Client: Which surface of the target does this antibody Fv cover?

Consultant: It covers a largely hydrophobic patch of strands and helices, plus an adjoining polar loop, on a DUF6894 domain-containing protein from Microvirga. All structures and outcomes here are computed, not measured.

Client: The target sequence is: MRYYFHLVSDQTQFLDHTGLDIPDLATAKDEVQNTLAQLRRTMDDVEDWAGWRLEVVSSEGSLLCSVSLMATVH

The starting binder is: VH: EVQLVESGGGLVQPGGSLRLSCAASGFDIIILHMHWVRQAPGKGLEWVGALHLIGSPYYNSNLKSRFTISRDTSKNTVYLQMNSLRAEDTAVYYCAREIVIEEGKLKEYWGQGTLVTVSS VL: DIQMTQSPSSLSASVGDRVTITCRASESIDSDLSWYQQKPGKAPKLLIYNANILASGVPSRFSGSGSGTDFTLTISSLQPEDFATYYCKQHYKSPYTFGQGTKVEIK

The predicted pose of the binder on its target:
């Protein structure tokens, strides 16, 4: 299926106009977690990313999941 | 301050290979699509390809068999690997950050370009 | 691929003139068209995003209009710093494509 990956906050949005063909939502969520793990390793000040999230959206425009960059460790 | 600096251009023989770099500062490249655009001398602009924020590249269909876009997030750098170079690949190569809205303002950033010359 | 055709390819104009440049897409691109200005030896600069939205710092004498296949860039009163080459670009679908450019020269 084709999924779209938007990086958004209340003030800024980076919309994915291209999307990626990925087998299922579970795999798409894994790609999001891998991307966020890489981003967290390179961040100098994690507080600058408060309120940011990576959204997975279907080809029909439905929000399928949203993962905060500042997700709680618990 | 956002800056993009291309490097790696130069003179290369037909059939040769060259890797261009785009070093970014002032933002983390993993969060945005990064684009390559080229311009042959005296000619117009041509989109080469981009790297999706999830890390998957996508290309101008005529170039994808010979060109590869990648990144090294630890160096905040995007690469354009060019193989089997031809005379028509002679151009200035620009990297550009995807257009975003920051505080209600449209922002865009381009590097200065790096010249690639393919000549025997 | 979506072909972008600009008219005219070049024009000569005087300071104060109203200048109009058109761009036609080979298929509908909704409003997913941007306009760029480029001066010799410089990277392109974004003027207009999504057909009619001015980029940050762009003077109000620049405006854009259109949707579907036919788009227009207008400079209401040409200034000395506006002599440059102008490009349209579609970002409706990959591969993204530019028009061939319009060179605006001093008369």
């Amino acid at each position: 299926m084709r999924y779209y990956f938007h990086l958004v906050s209340d003030q800024t949005q980076f919309l994915d106009h291209t999307g990626l063909d990925i087998p299922d939502l579970a795999t798409a969520k894994d790609e999001v977690q891998n991307t966020l793990a890489q981003l967290r390793r390179t961040m100098d000040d994690v507080e600058d990313w408060a309120g940011w999230r990576l959204e997975v959206v279907s080809s029909e425009g439905s929000l399928l999941c949203s993962v905060s960059l500042m997700a709680t460790v618990h | 301050e956002v800056q993009l600096v291309e490097s790696g251009g130069g003179l290369v023989q037909p059939g040769g290979s060259l890797r261009l770099s785009c070093a970014a500062s002032g933002f983390d490249i993993i969060i945005l699509h990064m684009h390559w655009v080229r311009q042959a001398p005296g000619k117009g602009l041509e989109w080469v390809g981009a790297l999706h924020l999830i890390g998957s590249p996508y290309y101008n269909s005529n170039l994808k068999s010979r060109f590869t876009i990648s990144r090294d997030t630890s160096k905040n750098t995007v690469y354009l690997q060019m193989n089997s170079l031809r005379a028509e690949d002679t151009a200035v190569y620009y990297c550009a950050r995807e257009i975003v809205i920051e505080e209600g303002k449209l922002k865009e950033y381009w590097g200065q370009g790096t010249l690639v010359t393919v000549s025997s | 691929d979506i072909q972008m055709t600009q008219s005219p390819s070049s024009l000569s104009a005087s300071v104060g003139d109203r200048v109009t440049i058109t761009c036609r897409a080979s298929e509908s691109i909704d409003s997913d068209l941007s306009w760029y200005q480029q001066k010799p030896g410089k990277a392109p600069k974004l003027l207009i995003y999504n057909a009619n939205i001015l980029a940050s710092g762009v003077p109000s004498r620049f405006s854009g209009s259109g949707s579907g296949t036919d788009f227009t860039l207008t400079i209401s009163s040409l200034q000395p710093e506006d002599f440059a080459t102008y490009y349209c670009k579609q970002h409706y679908k990959s591969p993204y494509t530019f028009g061939q450019g319009t060179k605006v020269e001093i008369k």

Consultant: Binder residues carry H: for the heavy chain or L: for the light, numbered sequentially along each. Target residues have no prefix. Each variant is compared with the running best, initially this binder.

Client: Do H:Ile30Thr in CDR-H1 and H:Leu53Gln in CDR-H2 improve binding?

Consultant: No, predicted binding is worse, so the start stays. H:Ile30 lies against Thr35, Gln38 and Leu39, and H:Leu53 against Phe14. Polar replacements may suit this greasy patch poorly, but the variant cannot be placed reliably.

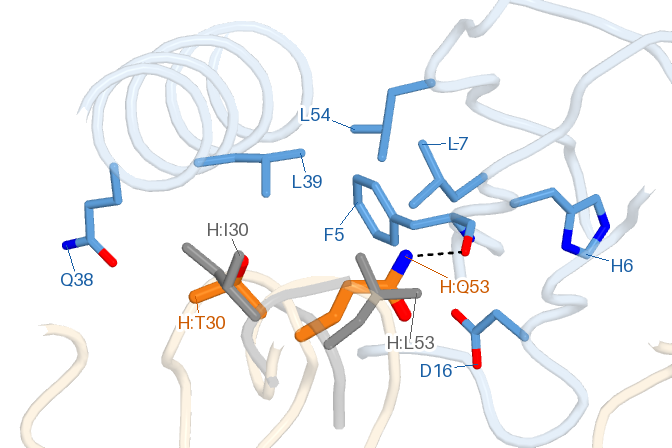
H:Leu53Gln and H:Ile30Thr, old side chains gray and new orange, with target residues including Phe5, Gln38 and Leu39 in blue. In every panel, a dashed line is a polar contact in that particular model; a bond that most other predictions lack is treated as absent in the text.

Client: After H:Ile30Asn and CDR-H2's H:Ser56Tyr, does it attach better?

Consultant: No, it is predicted to attach about as before, and neither swap stays. H:Asn30 keeps only Leu39, while H:Tyr56 retains Leu20 and adds a hydrogen bond to Glu31. Loss and gain may cancel.

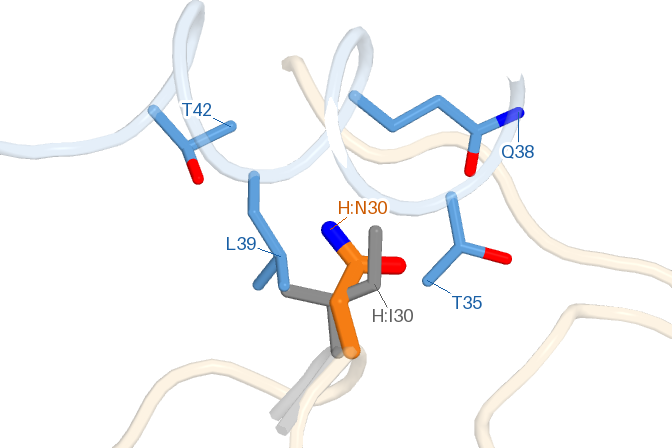
H:Ile30Asn with Thr35, Gln38, Leu39 and Thr42.

Client: How does binding shift with L:Ser94Leu in CDR-L3?

Consultant: Predicted binding shifts upward, making this the running best. Serine has no stable contact, whereas the longer leucine reaches Thr18. The binder also repositions: H:Ile29 meets Trp49 and H:Ile54 meets Val32, while H:Asp28 loses its hydrogen bond to Thr42. The benefit may therefore extend beyond the leucine's own contact.

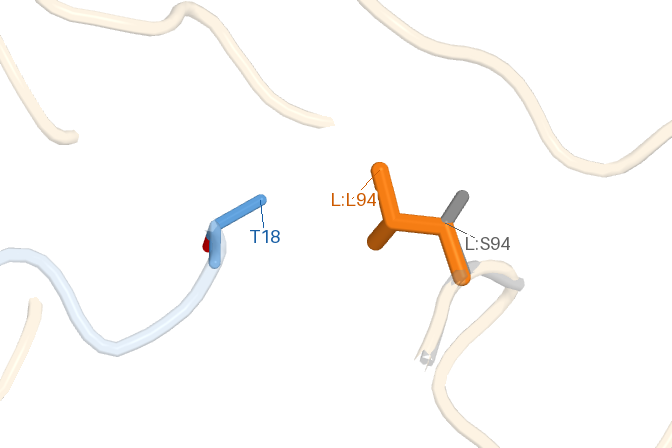
L:Ser94Leu with Thr18, the old binder overlaid on the new pose.

Client: Do H:Leu32Met, H:His52Phe and H:Ile99Tyr, one in each heavy CDR, help?

Consultant: No, modelled binding is worse, and they are dropped. In the running best, H:Leu32 touches Leu39, H:Ile99 touches His17, and H:His52 hydrogen-bonds to Asp16. Phenylalanine cannot make that bond, a plausible cost, though no dependable structure emerges.

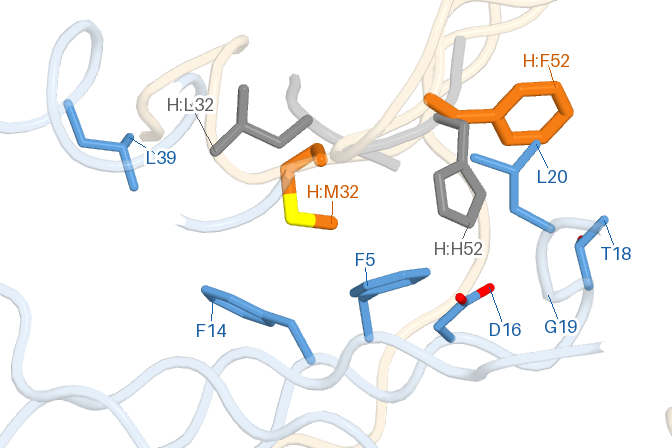
H:His52Phe and H:Leu32Met with Phe5, Asp16, Leu20 and Leu39.

Client: Does it attach better with H:Arg97Tyr and H:Glu98Lys in CDR-H3, plus L:Lys93Met in CDR-L3?

Consultant: No, it is expected to attach less well, so none stays. H:Arg97 rests on Phe14, and L:Lys93 has no lasting contact. H:Glu98 sits near the like-charged Asp16 but hydrogen-bonds to the His17 backbone, which charge reversal may disrupt. The variant's placement is too uncertain to tell.

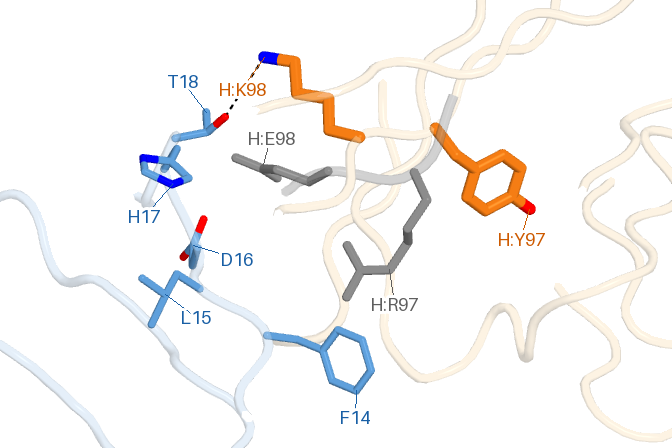
H:Glu98Lys and H:Arg97Tyr with Phe14, Asp16 and His17.

Client: Which way does binding move with L:His91Leu and L:Tyr96Phe in CDR-L3?

Consultant: Upward in the prediction, and both join the running best. Position L:91 only grazes His17 either way. Removing the hydroxyl at L:96 trades hydrogen bonds with His17 and Thr18 for packing against His17. A plain ring may fit better there, but neither swap is tested alone.

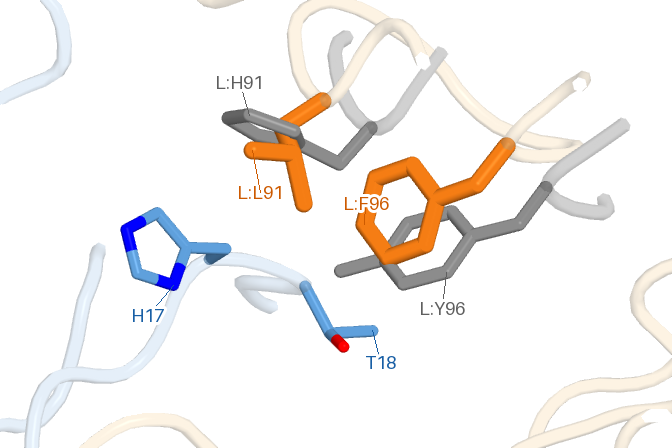
L:Tyr96Phe and L:His91Leu with His17 and Thr18.

Client: Do CDR-H3's H:Ile101Thr and H:Glu103Phe, with L:Leu91Thr, strengthen binding?

Consultant: No, computed binding is worse, and they are discarded. H:Ile101 and H:Glu103 pair backbone to backbone with Gln13 and Gln11. Both bonds vanish as the binder shifts, and a new backbone hydrogen bond from L:Thr91 to Arg2 apparently cannot compensate.

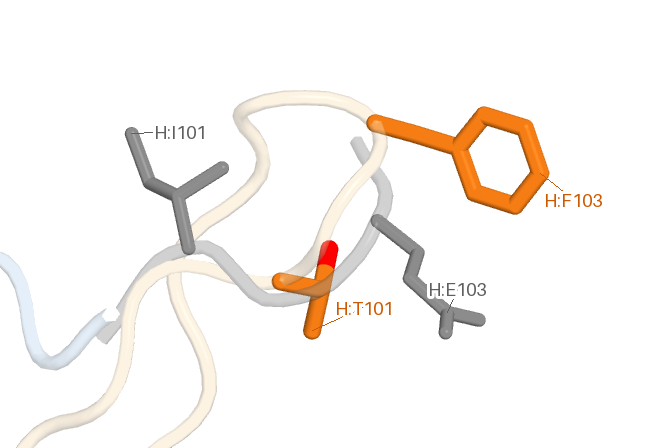
H:Ile101Thr and H:Glu103Phe, the old binder overlaid on the new pose.

Client: After H:Ile99Thr, L:Phe96Gly and the framework swap L:Tyr49Trp, does it attach better?

Consultant: No, it is predicted to attach far less well, so the running best stands. L:Trp49 still touches His17 but lacks tyrosine's hydrogen bond, L:Gly96 loses His17, and H:Thr99 gives up faint contacts. Stripping support from around His17 probably hurts.

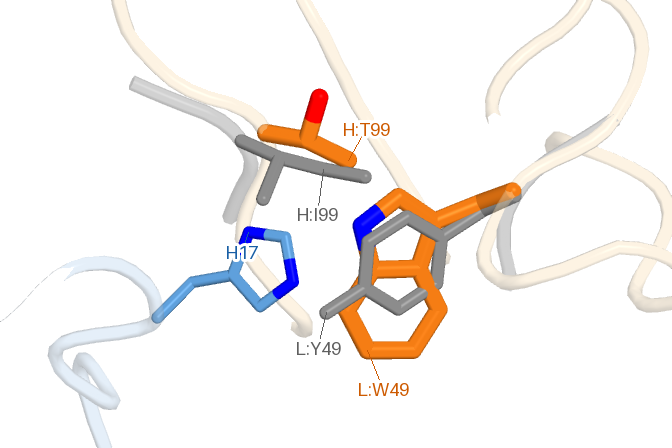
L:Tyr49Trp and H:Ile99Thr with His17, the old binder overlaid on the new pose.

Client: Does binding shift with L:Lys93Asp?

Consultant: Predicted binding hardly shifts, and the swap is left out. Neither side chain engages the target steadily, which likely explains why reversing the charge matters so little.

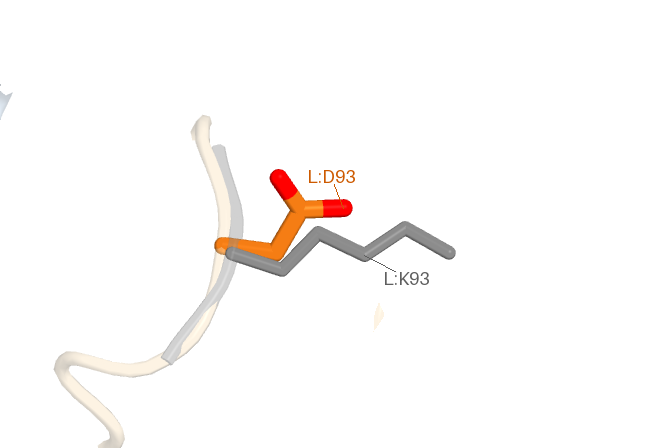
Close-up of L:Lys93Asp.

Client: Do H:Leu53Tyr and H:Ile54Phe in CDR-H2, with H:Glu102Tyr in CDR-H3, improve binding?

Consultant: Yes, modelled binding goes up, giving a new running best. H:Leu53 touches Thr35 and Leu54; tyrosine instead lies against Phe5, Phe14 and Thr35 and hydrogen-bonds to the Phe5 backbone. H:Phe54 keeps isoleucine's contacts with Phe5, Leu20, Glu31, Val32 and Thr35 and adds Leu54. Position H:102 remains peripheral. The rings plausibly fill the space between strand and helix better, though the gain belongs to the set.

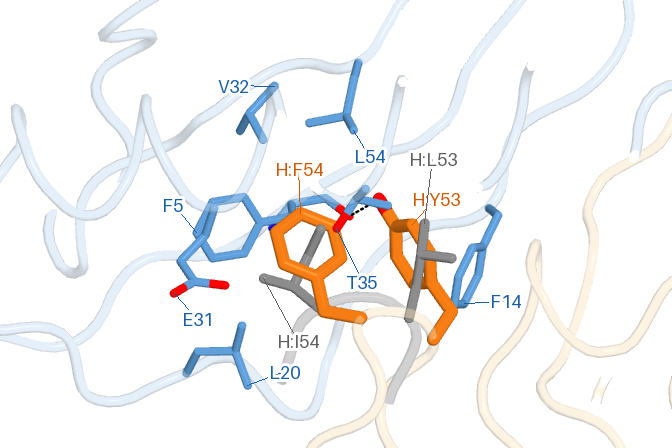
H:Ile54Phe and H:Leu53Tyr with Phe5, Phe14, Leu20, Thr35 and Leu54.

Client: Does it attach better after H:Ile31Trp in CDR-H1 and H:Phe54Ser?

Consultant: No, far less well by prediction, and both are dropped. Tryptophan keeps Leu7 and Trp49, reaches further hydrophobic residues and hydrogen-bonds to Thr42. Serine, however, merely skims the pocket that phenylalanine fills. Emptying it may outweigh the added contacts.

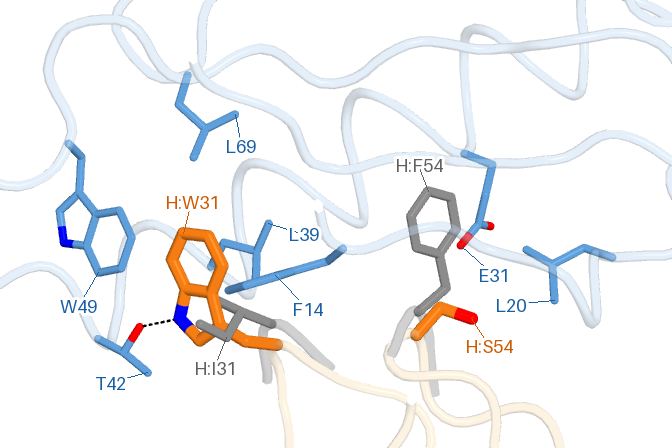
H:Ile31Trp and H:Phe54Ser with Phe14, Leu20, Thr42 and Trp49.

Client: How does binding shift with H:Tyr53Lys, CDR-H3's H:Val100Ala and L:Phe96Tyr?

Consultant: Computed binding shifts sharply downward, so none is kept. H:Lys53 still holds Phe5 but loses Phe14 and Thr35, and a charge in hydrophobic surroundings is probably costly. H:Ala100 now meets Phe14, while L:Tyr96 exchanges packing against His17 for a bond to its backbone and contact with Thr18.

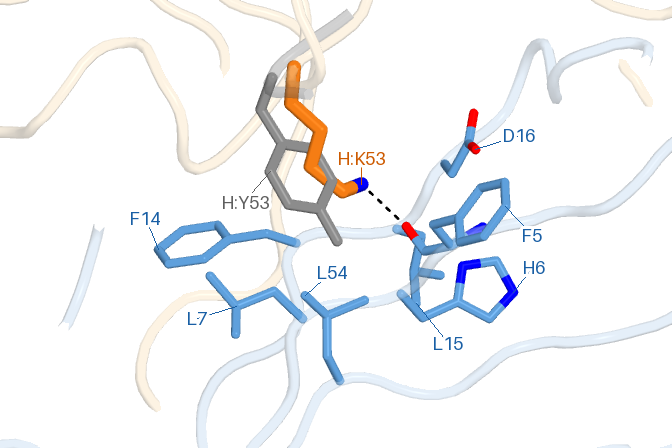
H:Tyr53Lys with Phe5, Leu7, Phe14 and Leu54.

Client: Does H:Ser56Ala make it bind better?

Consultant: No, predicted binding stays about the same, and serine remains. Both small residues only brush Leu20, so the hydroxyl seems dispensable.

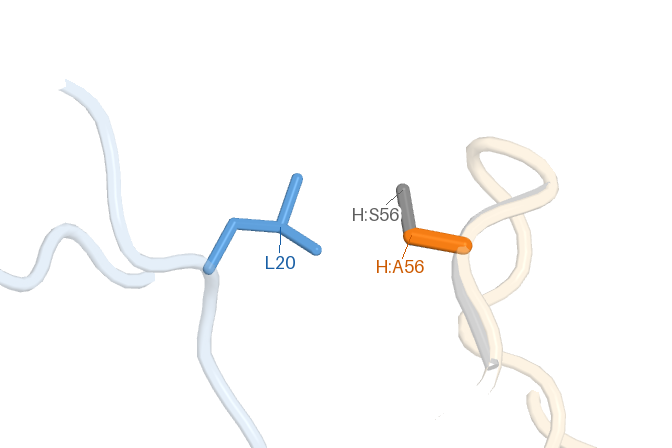
H:Ser56Ala with Leu20.

Client: With CDR-H1's H:His33Arg, plus H:Phe54Tyr and L:Leu91Gln, does it attach better?

Consultant: No, it is expected to attach far less well, and the running best holds. H:His33 touches Phe14 and hydrogen-bonds to Asp16, H:Phe54 occupies its pocket, and L:Leu91 grazes His17. Arginine may be too long, or the added hydroxyl hard to bury, but there is no trustworthy structure to check.

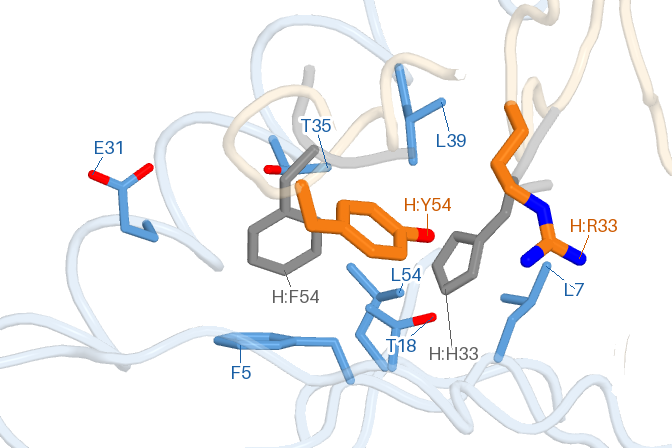
H:Phe54Tyr and H:His33Arg with Phe5, Thr18, Thr35 and Leu54.

Client: How does binding move with H:Tyr53Gly and H:Tyr102Glu?

Consultant: Downward in the prediction, so both tyrosines stay. Glycine loses the hold on Phe5, Phe14 and Thr35, while H:102 skims Gln11 and Thr12 either way. The missing ring at H:53 is the likelier cause.

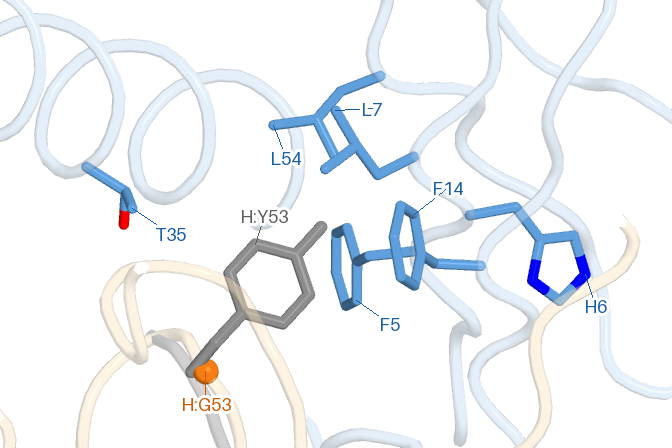
H:Tyr53Gly with Phe5, Phe14 and Thr35.

Client: Do H:Asp28Ser, H:Leu32Thr and H:His33Asn, all in CDR-H1, improve binding?

Consultant: Yes, predicted binding goes up greatly, and this becomes the running best. H:Ser28 gives up a faint touch on Thr42, and H:Thr32 retains Phe14. H:Asn33 loses histidine's packing but hydrogen-bonds to Thr18 as well as Asp16, while H:Glu98 gains a bond to the His17 backbone. The compact amide may match this polar loop better, although its effect is not isolated.

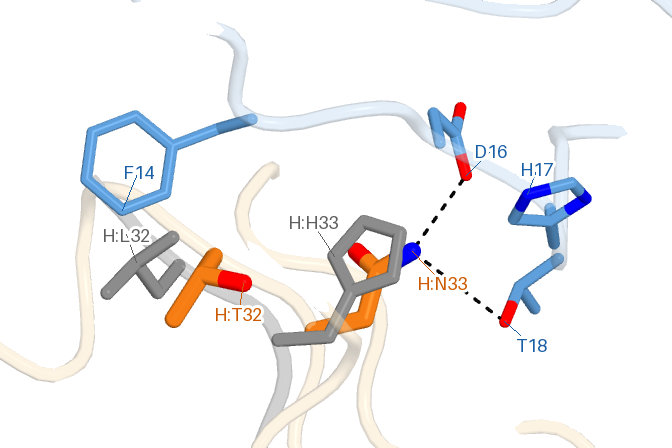
H:His33Asn and H:Leu32Thr with Phe14, Asp16, His17 and Thr18.

Client: Which design is best overall?

Consultant: That one, predicted to bind far better than the start, with a confidently modelled interface. It carries H:Asp28Ser, H:Leu32Thr, H:His33Asn, H:Leu53Tyr, H:Ile54Phe, H:Glu102Tyr, L:His91Leu, L:Ser94Leu and L:Tyr96Phe.

Its sequence is: VH: EVQLVESGGGLVQPGGSLRLSCAASGFSIIITNMHWVRQAPGKGLEWVGALHYFGSPYYNSNLKSRFTISRDTSKNTVYLQMNSLRAEDTAVYYCAREIVIYEGKLKEYWGQGTLVTVSS VL: DIQMTQSPSSLSASVGDRVTITCRASESIDSDLSWYQQKPGKAPKLLIYNANILASGVPSRFSGSGSGTDFTLTISSLQPEDFATYYCKQLYKLPFTFGQGTKVEIK

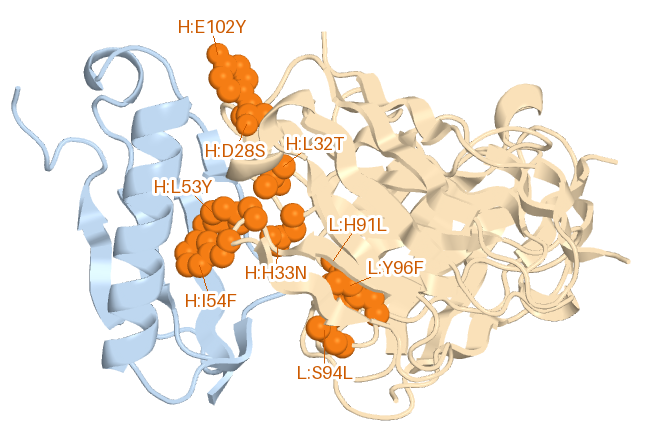
The final complex, target pale blue and binder pale orange, with changed side chains as orange spheres.

Client: What does this target want from a binder?

Consultant: The predictions favor aromatic rings around Phe5 and Thr35, with tyrosine at H:53 and phenylalanine at H:54, and hydrophobic side chains at H:30 and H:31 covering Leu39, Leu7 and Phe14. Along the loop from Asp16 to Thr18, they favor hydrogen-bonding partners: H:Asn33, H:His52, H:Glu98 and L:Tyr49, with nonpolar L:Phe96 against His17. They also favor leucine at L:94, the only gain traced to a single swap, and intact backbone pairing from H:101 and H:103 to Gln13 and Gln11.

They disfavor variants that put glycine, glutamine or lysine at H:53, serine or tyrosine at H:54, or arginine at H:33, and those that strip contacts from His17. These swaps all come in combinations, so each warning is an inference.